Nanobody design against an Actinomycetota polyketide cyclase

The site on this Actinomycetota polyketide cyclase poses a mixed chemical problem: its helices and strands present largely nonpolar side chains, while the neighbouring loops add acids and exposed backbone. A binder has to cover the greasy surface without stranding polar groups. All structures and binding effects described here were computed, and none was measured.

Target sequence: MARYVGTVQSNRPADEVFEDLADFTSVAQWDPGVASCEHTGGRKGEVGCRFHVVQDTTGPDIGIDYAITEIEHPRRVVLRGTNAWLVSIDVIVVEPTATGCEVTYDATIKLKGPLALADPLMSLGLKRIGAKAKKGLTDHVNA

Starting nanobody: QVQLQESGGGLVQPGGSLRLSCAASGTPFSPIAVGWYRQAPGKERELVASIVLFDAAIYAESVEGRFTISRDNVKNTLYLQMNSLKPEDTAMYYCRDEASDSWGQGTQVTVSS

This is the structural model for those sequences.
């Protein structure tokens, strides 16, 4: 199991930032590894809203199907992503501050079956990817 | 079942370069975790470089800055560019697909001092 937790600051109102990030199609705008994210079903802003994310790689593209499994407007959303190789649990929390808000992105990836033997390598890789995604998230929530 | 075949090993002087290749057949490489390991005589097999989750490249400390891992999805081939080679890099080099726990037969790299 590999985990990344990133926290960024924004000078924008917490409710605005939360609603933007809870529409997970926004991930294609800020995560440089995401080639696309399409809304595929359910109602936006509700449990059961579904998305298809495509990660762009030098190998095969990686598609991941996400669904909102928990949401507490305007503060917290949980997305569960799955494909043949992995399960991802992504938690986004947005807390108001005196000057705007603080966004925490907490992603856990569990590899399926024999791939779980690669978890230590995946943890190292996820930290490097997370640093790049953190920069994109910071820029996005302050645009 | 993926079948892996390494090539590109050989004898080289210190400071020289080699490029290792690993061709996958049967099935393509997994998209998640593929890499290179090496084993020197009398030592345990060790990670050299790996491409993991979403193209993250991971290197052993002893090779970082000198070796570069890459892959070509069209050719279904994994590469290891090895520069500034040292006698300590002498080993049998193996390609691995972590998803299937598949290994190649290895290619020998010998750096003669």
């Amino acid at each position: 199991m590999a985990r990344y937790v990133g926290t960024v600051q924004s000078n924008r109102p917490a409710d605005e930032v939360f609603e933007d990030l809870a529409d997970f199609t926004s991930v294609a705008q800020w995560d440089p590894g995401v080639a696309s994210c399409e809304h595929t079903g359910g109602r936006k802003g509700e449990v059961g809203c579904r998305f298809h994310v495509v990660q762009d790689t030098t190998g095969p593209d990686i598609g991941i199907d996400y669904a909102i499994t928990e949401i507490e407007h305007p503060r917290r959303v949980v997305l569960r992503g799955t494909n043949a190789w992995l399960v991802s649990i992504d938690v986004i929390v947005v807390e108001p501050t005196a000057t705007g808000c603080e966004v925490t992105y907490d992603a856990t990836i569990k590899l399926k079956g024999p791939l779980a033997l690669a978890d230590p390598l995946m943890s190292l890789g996820l930290k490097r990817i997370g640093a790049k995604a953190k920069k994109g998230l910071t820029d996005h929530v302050n645009a | 079942q993926v079948q892996l075949q390494e090539s590109g090993g050989g004898l080289v002087q210190p400071g020289g370069s080699l490029r290792l290749s690993c061709a996958a057949s049967g099935t393509p490489f997994s998209p998640i975790a593929v890499g290179w390991y090496r084993q020197a005589p009398g030592k345990e097999r060790e990670l050299v470089a790996s491409i993991v989750l979403f193209d993250a490249a991971i290197y052993a400390e002893s090779v970082e800055g000198r070796f570069t891992i890459s892959r070509d999805n069209v050719k279904n081939t994994l590469y290891l560019q090895m520069n500034s080679l040292k006698p300590e890099d002498t080993a049998m080099y193996y390609c691995r697909d972590e998803a299937s726990d598949s290994w190649g037969q290895g290619t020998q790299v010998t750096v003669s001092s």

Residues are numbered sequentially along each chain, not by an antibody scheme. Mutations are always in the nanobody, and each trial was made from and compared with the incumbent, the best design up to that point.

Trial 1. Pro31→Ala, Leu53→Thr and Asp55→Asn altered CDR1 and CDR2. The proline had rested on target Pro60, Ile62 and Trp85, the leucine had met target Met122, and the aspartate had hydrogen-bonded to target Thr58. The variant ranked far worse. It had no reliable pose, perhaps because two nonpolar contacts were trimmed at once.

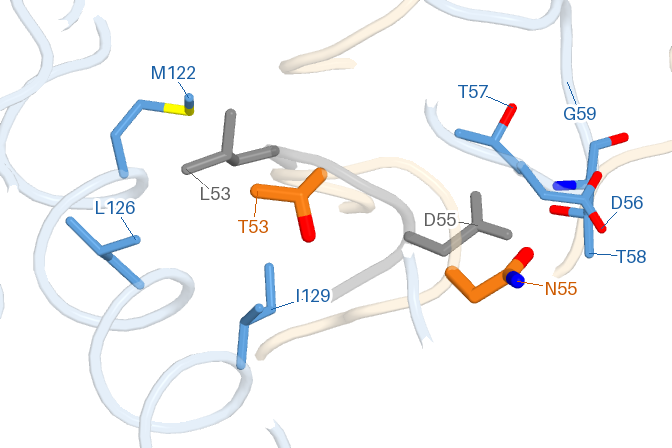
Leu53→Thr and Asp55→Asn laid onto the earlier pose near target Thr58 and Met122, with old side chains gray, new ones orange and target residues blue. Each close-up shows one of several predicted models, with close polar atoms joined by dashes; a bond that most other predictions lack is treated as absent in the text.

Trial 2. Ala57→Trp and Ile58→Arg replaced a residue whose backbone bonded to target Arg128 and one that lay against target Leu124 and Gly125. A predicted loss followed. The placement was uncertain, but arginine plausibly suited neither a nonpolar helix face nor the nearby positive charge.

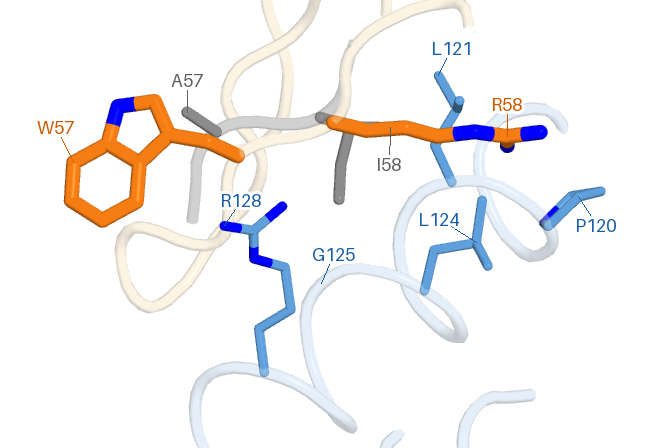
Ala57→Trp and Ile58→Arg laid onto the earlier pose, by target Leu124, Gly125 and Arg128.

Trial 3. Leu53→Trp and Asp55→Asn changed the residues touching target Met122 and Thr58, respectively. The pair was expected to help, and this design became the incumbent. Trp53 reached target Leu86, Ile109, Leu111, Met122, Gly125, Leu126 and Ile129 and hydrogen-bonded to the Met122 backbone, while Asn55 bonded to the backbone of target Asp56. The indole probably filled a hydrophobic pocket more completely than leucine, although the two mutations were not separated.

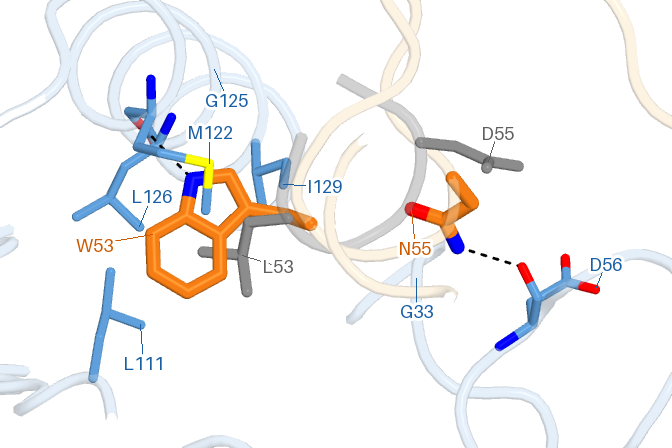
Leu53→Trp and Asp55→Asn among target Asp56, Leu111, Met122 and Leu126.

Trial 4. Pro31→Arg, Asn55→Arg and Tyr59→Lys put positive charges where the nanobody had touched target Ile62 and Trp85, bonded to Asp56 and grazed Arg128. The variant was predicted to bind far worse. No dependable pose emerged; placing a charge against the nonpolar Ile62 and Trp85 was one possible cost.

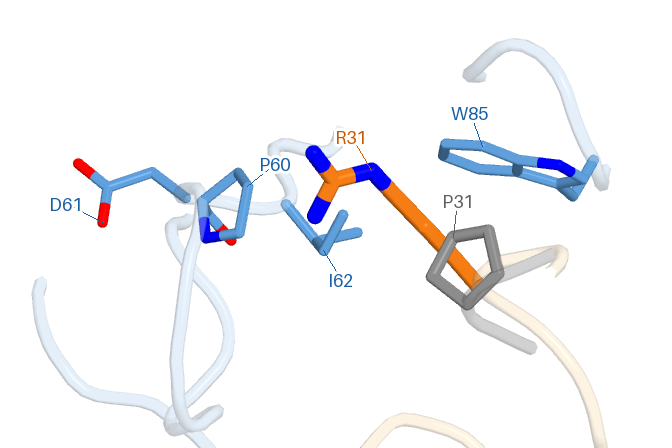
Pro31→Arg laid onto the earlier pose, near target Ile62 and Trp85.

Trial 5. Pro31→Tyr, Ala57→Trp and Ile58→Asn changed the contact with target Ile62 and Trp85, a faint touch on Arg128, and the contact with Leu124, Gly125 and Arg128. The result was a large predicted loss. The binding mode was unresolved, though asparagine, like arginine earlier, may have covered the helix poorly.

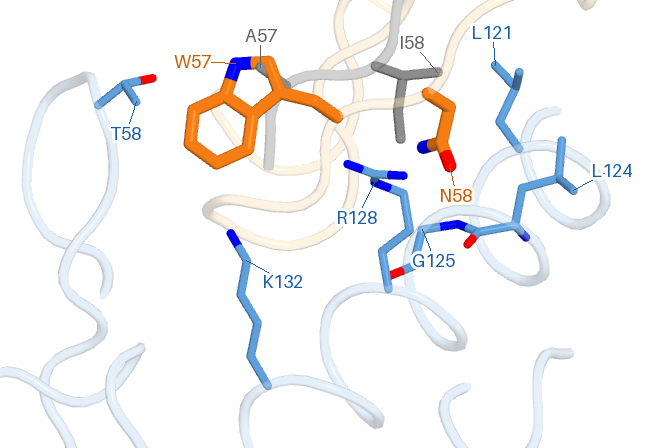
Ala57→Trp and Ile58→Asn near target Leu124, Gly125 and Arg128.

Trial 6. Ala33→Asn and Val34→Thr added polarity to CDR1, where the alanine had only brushed target Met122 and the valine had no stable target contact. This design ranked far worse. It could not be placed with confidence, and the few contacts at stake did not explain the drop.

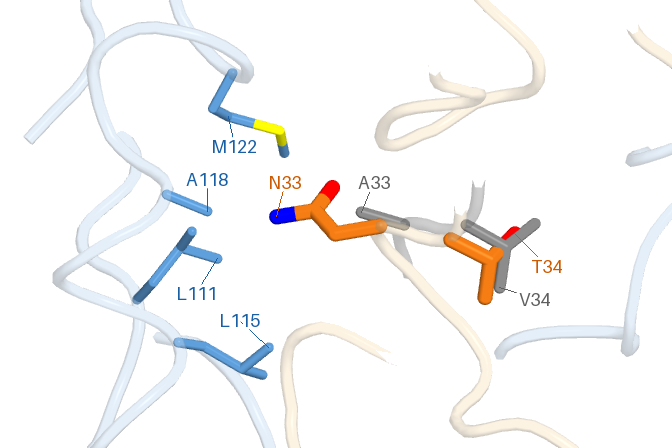
Ala33→Asn and Val34→Thr, with target Leu115, Ala118 and Met122.

Trial 7. Pro31→Ile, Ile32→Leu and Tyr59→Trp replaced residues that had met target Ile62 and Trp85; Trp85, Leu115 and Met122; and, faintly, Arg128. The set was expected to hurt badly. Its pose was unreliable. All three replacements were hydrophobic, which suggested that shape or proline's rigidity mattered too.

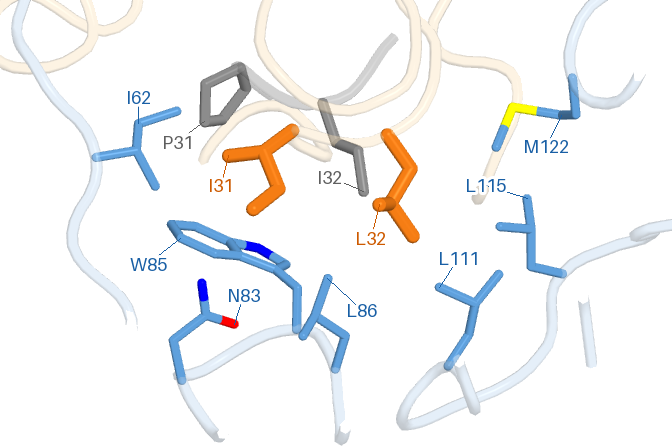
Pro31→Ile and Ile32→Leu near target Ile62, Trp85 and Leu115.

Trial 8. Ala33→Asn and Ala56→Val enlarged two alanines, one glancing off target Met122 and the other touching Ile129. The prediction was for much worse binding. Yet Asn33 hydrogen-bonded to target Asp119 and lay against Met122, and Val56 reached target Arg128 and Ile129. These reasonable contacts did not account for the loss.

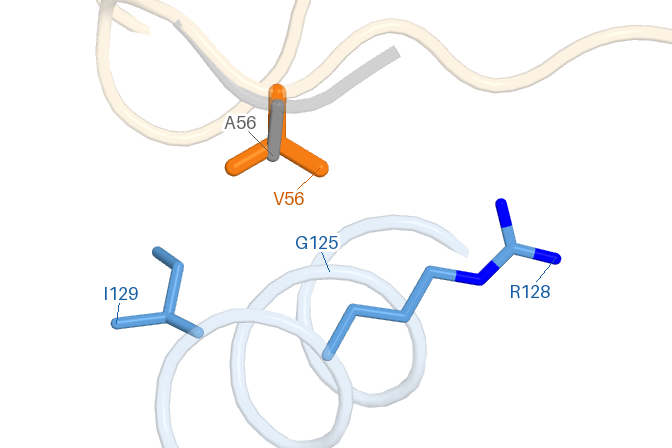
Ala56→Val beside target Gly125, Arg128 and Ile129.

Trial 9. Ala33→Val and Trp53→Leu changed the light contact with target Met122 and the residue in the pocket. The variant ranked worse. Val33 touched target Ala118, while Leu53 kept Ile109, Met122, Leu126 and Ile129 but lost Leu86, Leu111, Gly125 and the backbone hydrogen bond. An underfilled pocket was the likely cause.

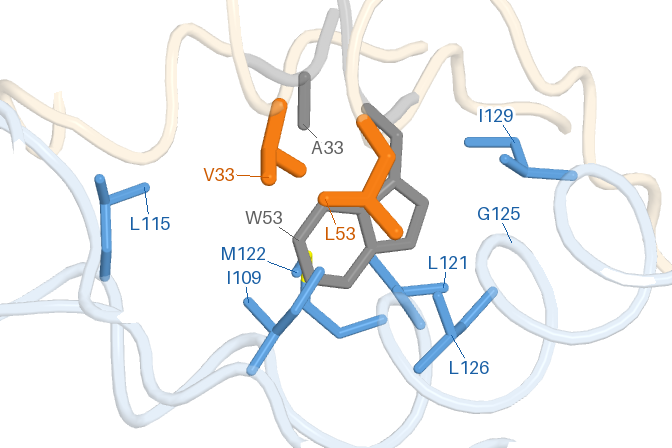
Trp53→Leu and Ala33→Val, with target Ile109, Met122 and Leu126.

Trial 10. Phe54→Gln, Asn55→Ile and Ile58→Pro altered CDR2 residues that had engaged target Ile62, Trp85 and Leu86; Asp56; and Leu124, Gly125 and Arg128. A large predicted loss resulted. No trustworthy pose was found, and the lost aromatic ring, the lost amide or proline's backbone constraint could each have contributed.

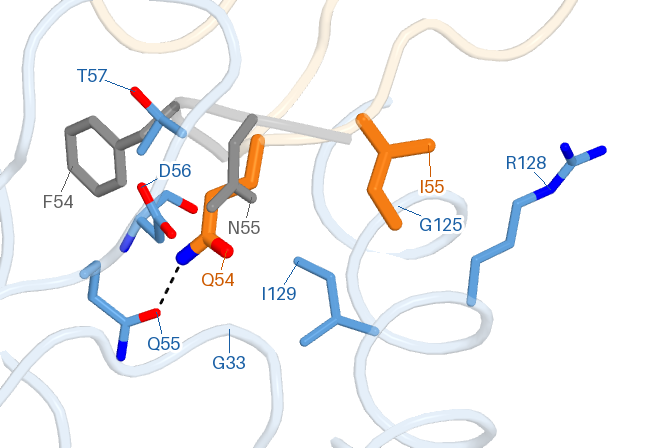
Phe54→Gln and Asn55→Ile near target Gln55, Asp56 and Thr57.

Trial 11. Pro31→Asn, Ile32→Leu and Phe54→Val changed three residues that all touched target Trp85, with Ile62 and Leu115 among their other partners. The design was predicted to bind much worse. Its placement was unclear; the nonpolar cluster around Trp85 may have come apart.

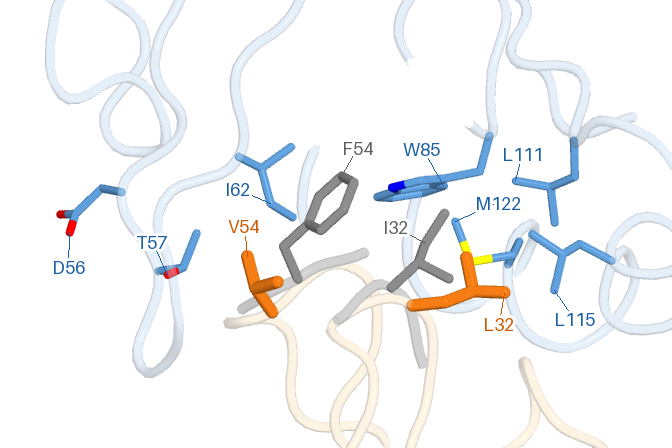
Phe54→Val and Ile32→Leu around target Ile62, Trp85 and Leu115.

Trial 12. Ala33→Met, Phe54→Leu and Ser100→Ile replaced a marginal contact with target Met122, the ring against Ile62, Trp85 and Leu86, and a CDR3 residue with no lasting partner. The combination ranked far worse. It too lacked a settled pose, consistent with a preference for phenylalanine at 54 but not proof of one.

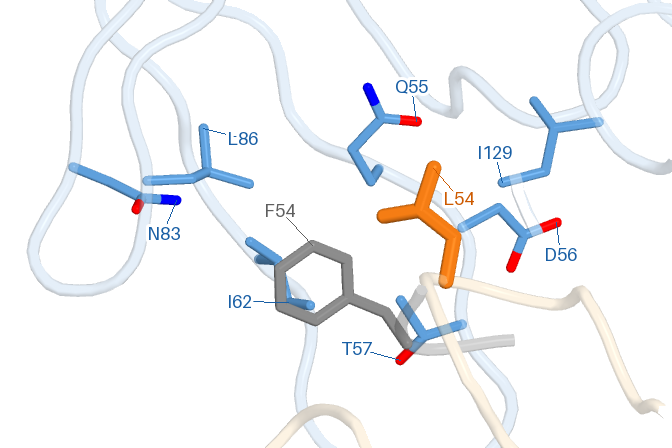
Phe54→Leu near target Ile62, Asn83 and Leu86.

Trial 13. Ser30→Asn, Ala33→Asn and Glu98→Ser changed peripheral residues: the serine had no steady partner, the alanine grazed target Met122, and the glutamate skimmed Leu115 and Leu121. A large predicted gain made this the incumbent. Asn33 bonded to target Asp119 and met Met122, Ser98 came lightly against Asp119, and Asn30 brushed target Trp85 and Leu115. The same Asn33 bond had appeared in the losing trial 8, so its partners probably mattered. Removing the acid near Asp119 may have relieved repulsion, but no variant isolated this.

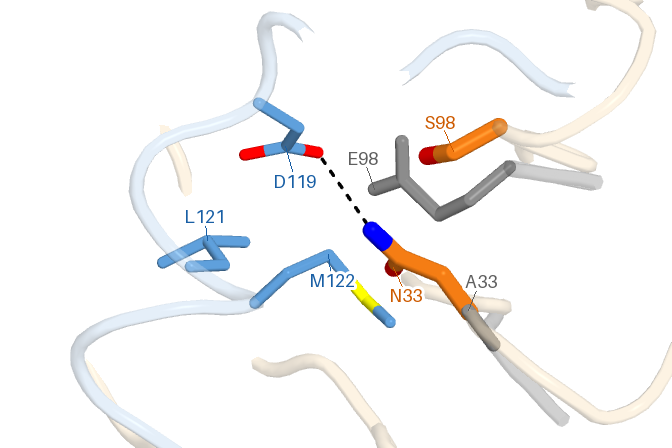
Ala33→Asn and Glu98→Ser by target Asp119, Leu121 and Met122.

Trial 14. Asn33→Val, Asn55→Asp and Ser98→Val replaced residues that had bonded to target Asp119, bonded to the backbone of target Gly33 and Asp56, and grazed Asp119. Much worse binding was predicted. The pose shifted: Val33 moved to target Ala118, Val98 lay loosely by Leu115 and Ala118, and Asp55 returned to Thr58. Losing the polar partners of both target aspartates may have contributed.

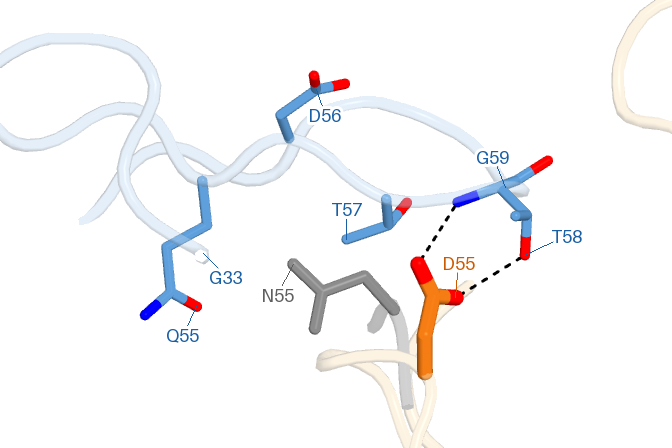
Asn55→Asp near target Asp56, Thr57 and Thr58.

Trial 15. Val34→Thr, Ala56→Val and Ala57→His changed a residue without steady target contact, one touching target Ile129, and one barely reaching Arg128. The variant ranked better and took over as incumbent. Its new residues kept those same contacts, leaving the gain unexplained. Thr34 and Val56 had each been in a losing design, so their effects seemed to depend on context.

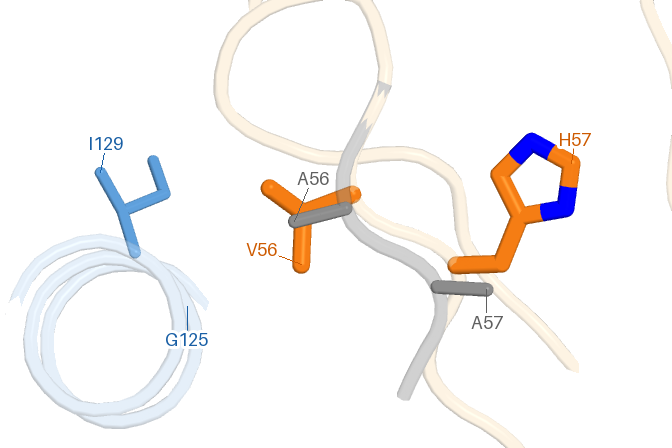
Ala56→Val and Ala57→His near target Gly125 and Ile129.

Trial 16. Trp53→Leu and Asn55→Asp restored the starting residues at the pocket and beside target Gly33 and Asp56. The reversal was expected to hurt greatly. Leu53 lost target Ile109, Leu111, Leu117 and the Met122 backbone bond, while Asp55 switched back to Thr58. This supported the pair from trial 3 without dividing the credit.

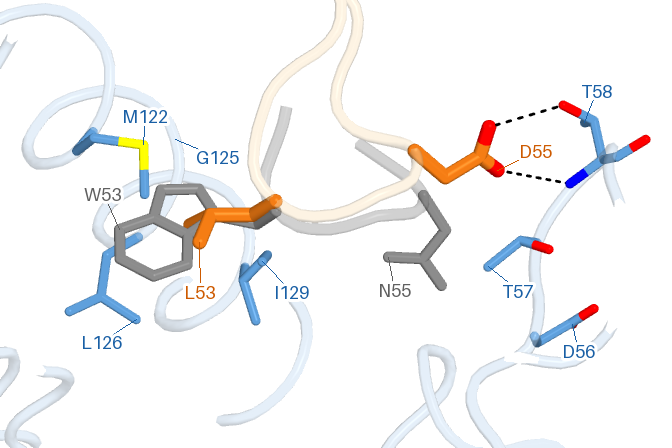
Trp53→Leu and Asn55→Asp, with target Thr58, Met122 and Leu126.

Trial 17. Val52→Thr joined Trp53→Leu and Asn55→Asp, adding a hydroxyl where valine had leaned on target Leu121 and Met122. The design ranked far worse. It had no credible pose, and since the two reversions had already sufficed for a large loss, little could be learned about threonine.

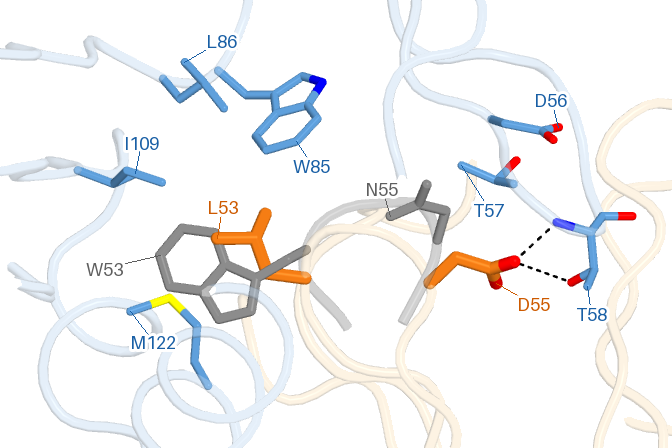
Trp53→Leu and Asn55→Asp near target Thr58, Ile109 and Met122.

Trial 18. Asn33→Glu and Asn55→Tyr replaced the amides bonded to target Asp119 and to the backbone of target Gly33 and Asp56. Predicted binding was essentially unchanged, and the incumbent stayed. Glu33 kept target Met122 but sat close to the like-charged Asp119, while Tyr55 spread over target Gly33, Gln55, Asp56, Thr57 and Ile129. Broader packing may have offset the repulsion; evidently these amides' hydrogen bonds were not indispensable.

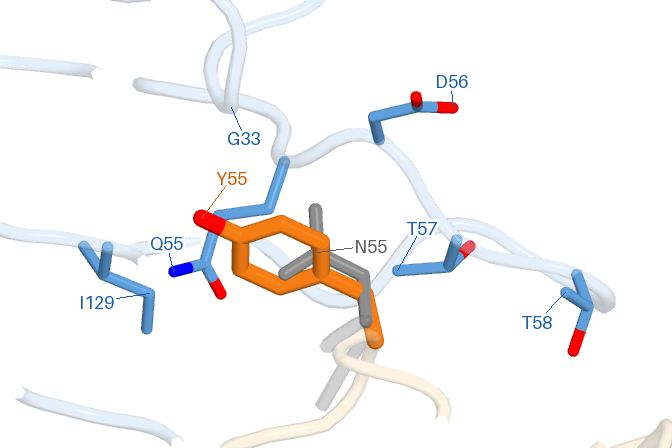
Asn55→Tyr against target Gly33, Asp56, Thr57 and Ile129.

The best design overall came from trial 15 and carried the mutations of trials 3, 13 and 15. It ranked far better than the start, and its interface was predicted with confidence.

Final nanobody: QVQLQESGGGLVQPGGSLRLSCAASGTPFNPINTGWYRQAPGKERELVASIVWFNVHIYAESVEGRFTISRDNVKNTLYLQMNSLKPEDTAMYYCRDSASDSWGQGTQVTVSS

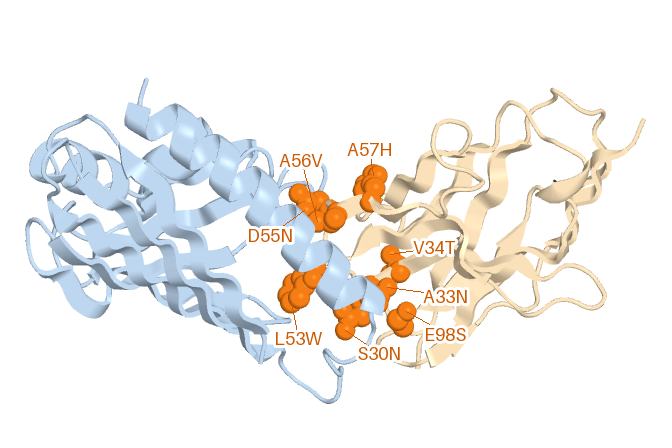
The final complex, with the target pale blue, the nanobody pale orange and side chains that differ from the start as orange spheres.

The predictions favored a hydrophobic core led by CDR2. Nanobody position 53 appeared to need a large aromatic, with tryptophan filling the pocket of target Ile109, Leu111, Leu117, Met122, Leu126 and Ile129 and bonding to the Met122 backbone. Nanobody Pro31, Ile32 and Phe54 together covered target Ile62, Trp85, Leu86 and Leu115, while nanobody Leu47, Val52, Val56 and Ile58 supplied aliphatic contacts along the helix from target Leu121 to Ile129.

At the rim, the predictions favored neutral polar side chains: asparagine at nanobody 33 with serine at 98 near target Asp119, and asparagine at nanobody 55 beside target Asp56, where tyrosine also seemed tolerable. They argued against shrinking Trp53, returning to aspartate at 55, or replacing Pro31, Ile32, Phe54 or Ile58, since every variant that did so ranked worse. Because mutations always came in groups, these preferences held for the combinations tried and were not established for any single residue.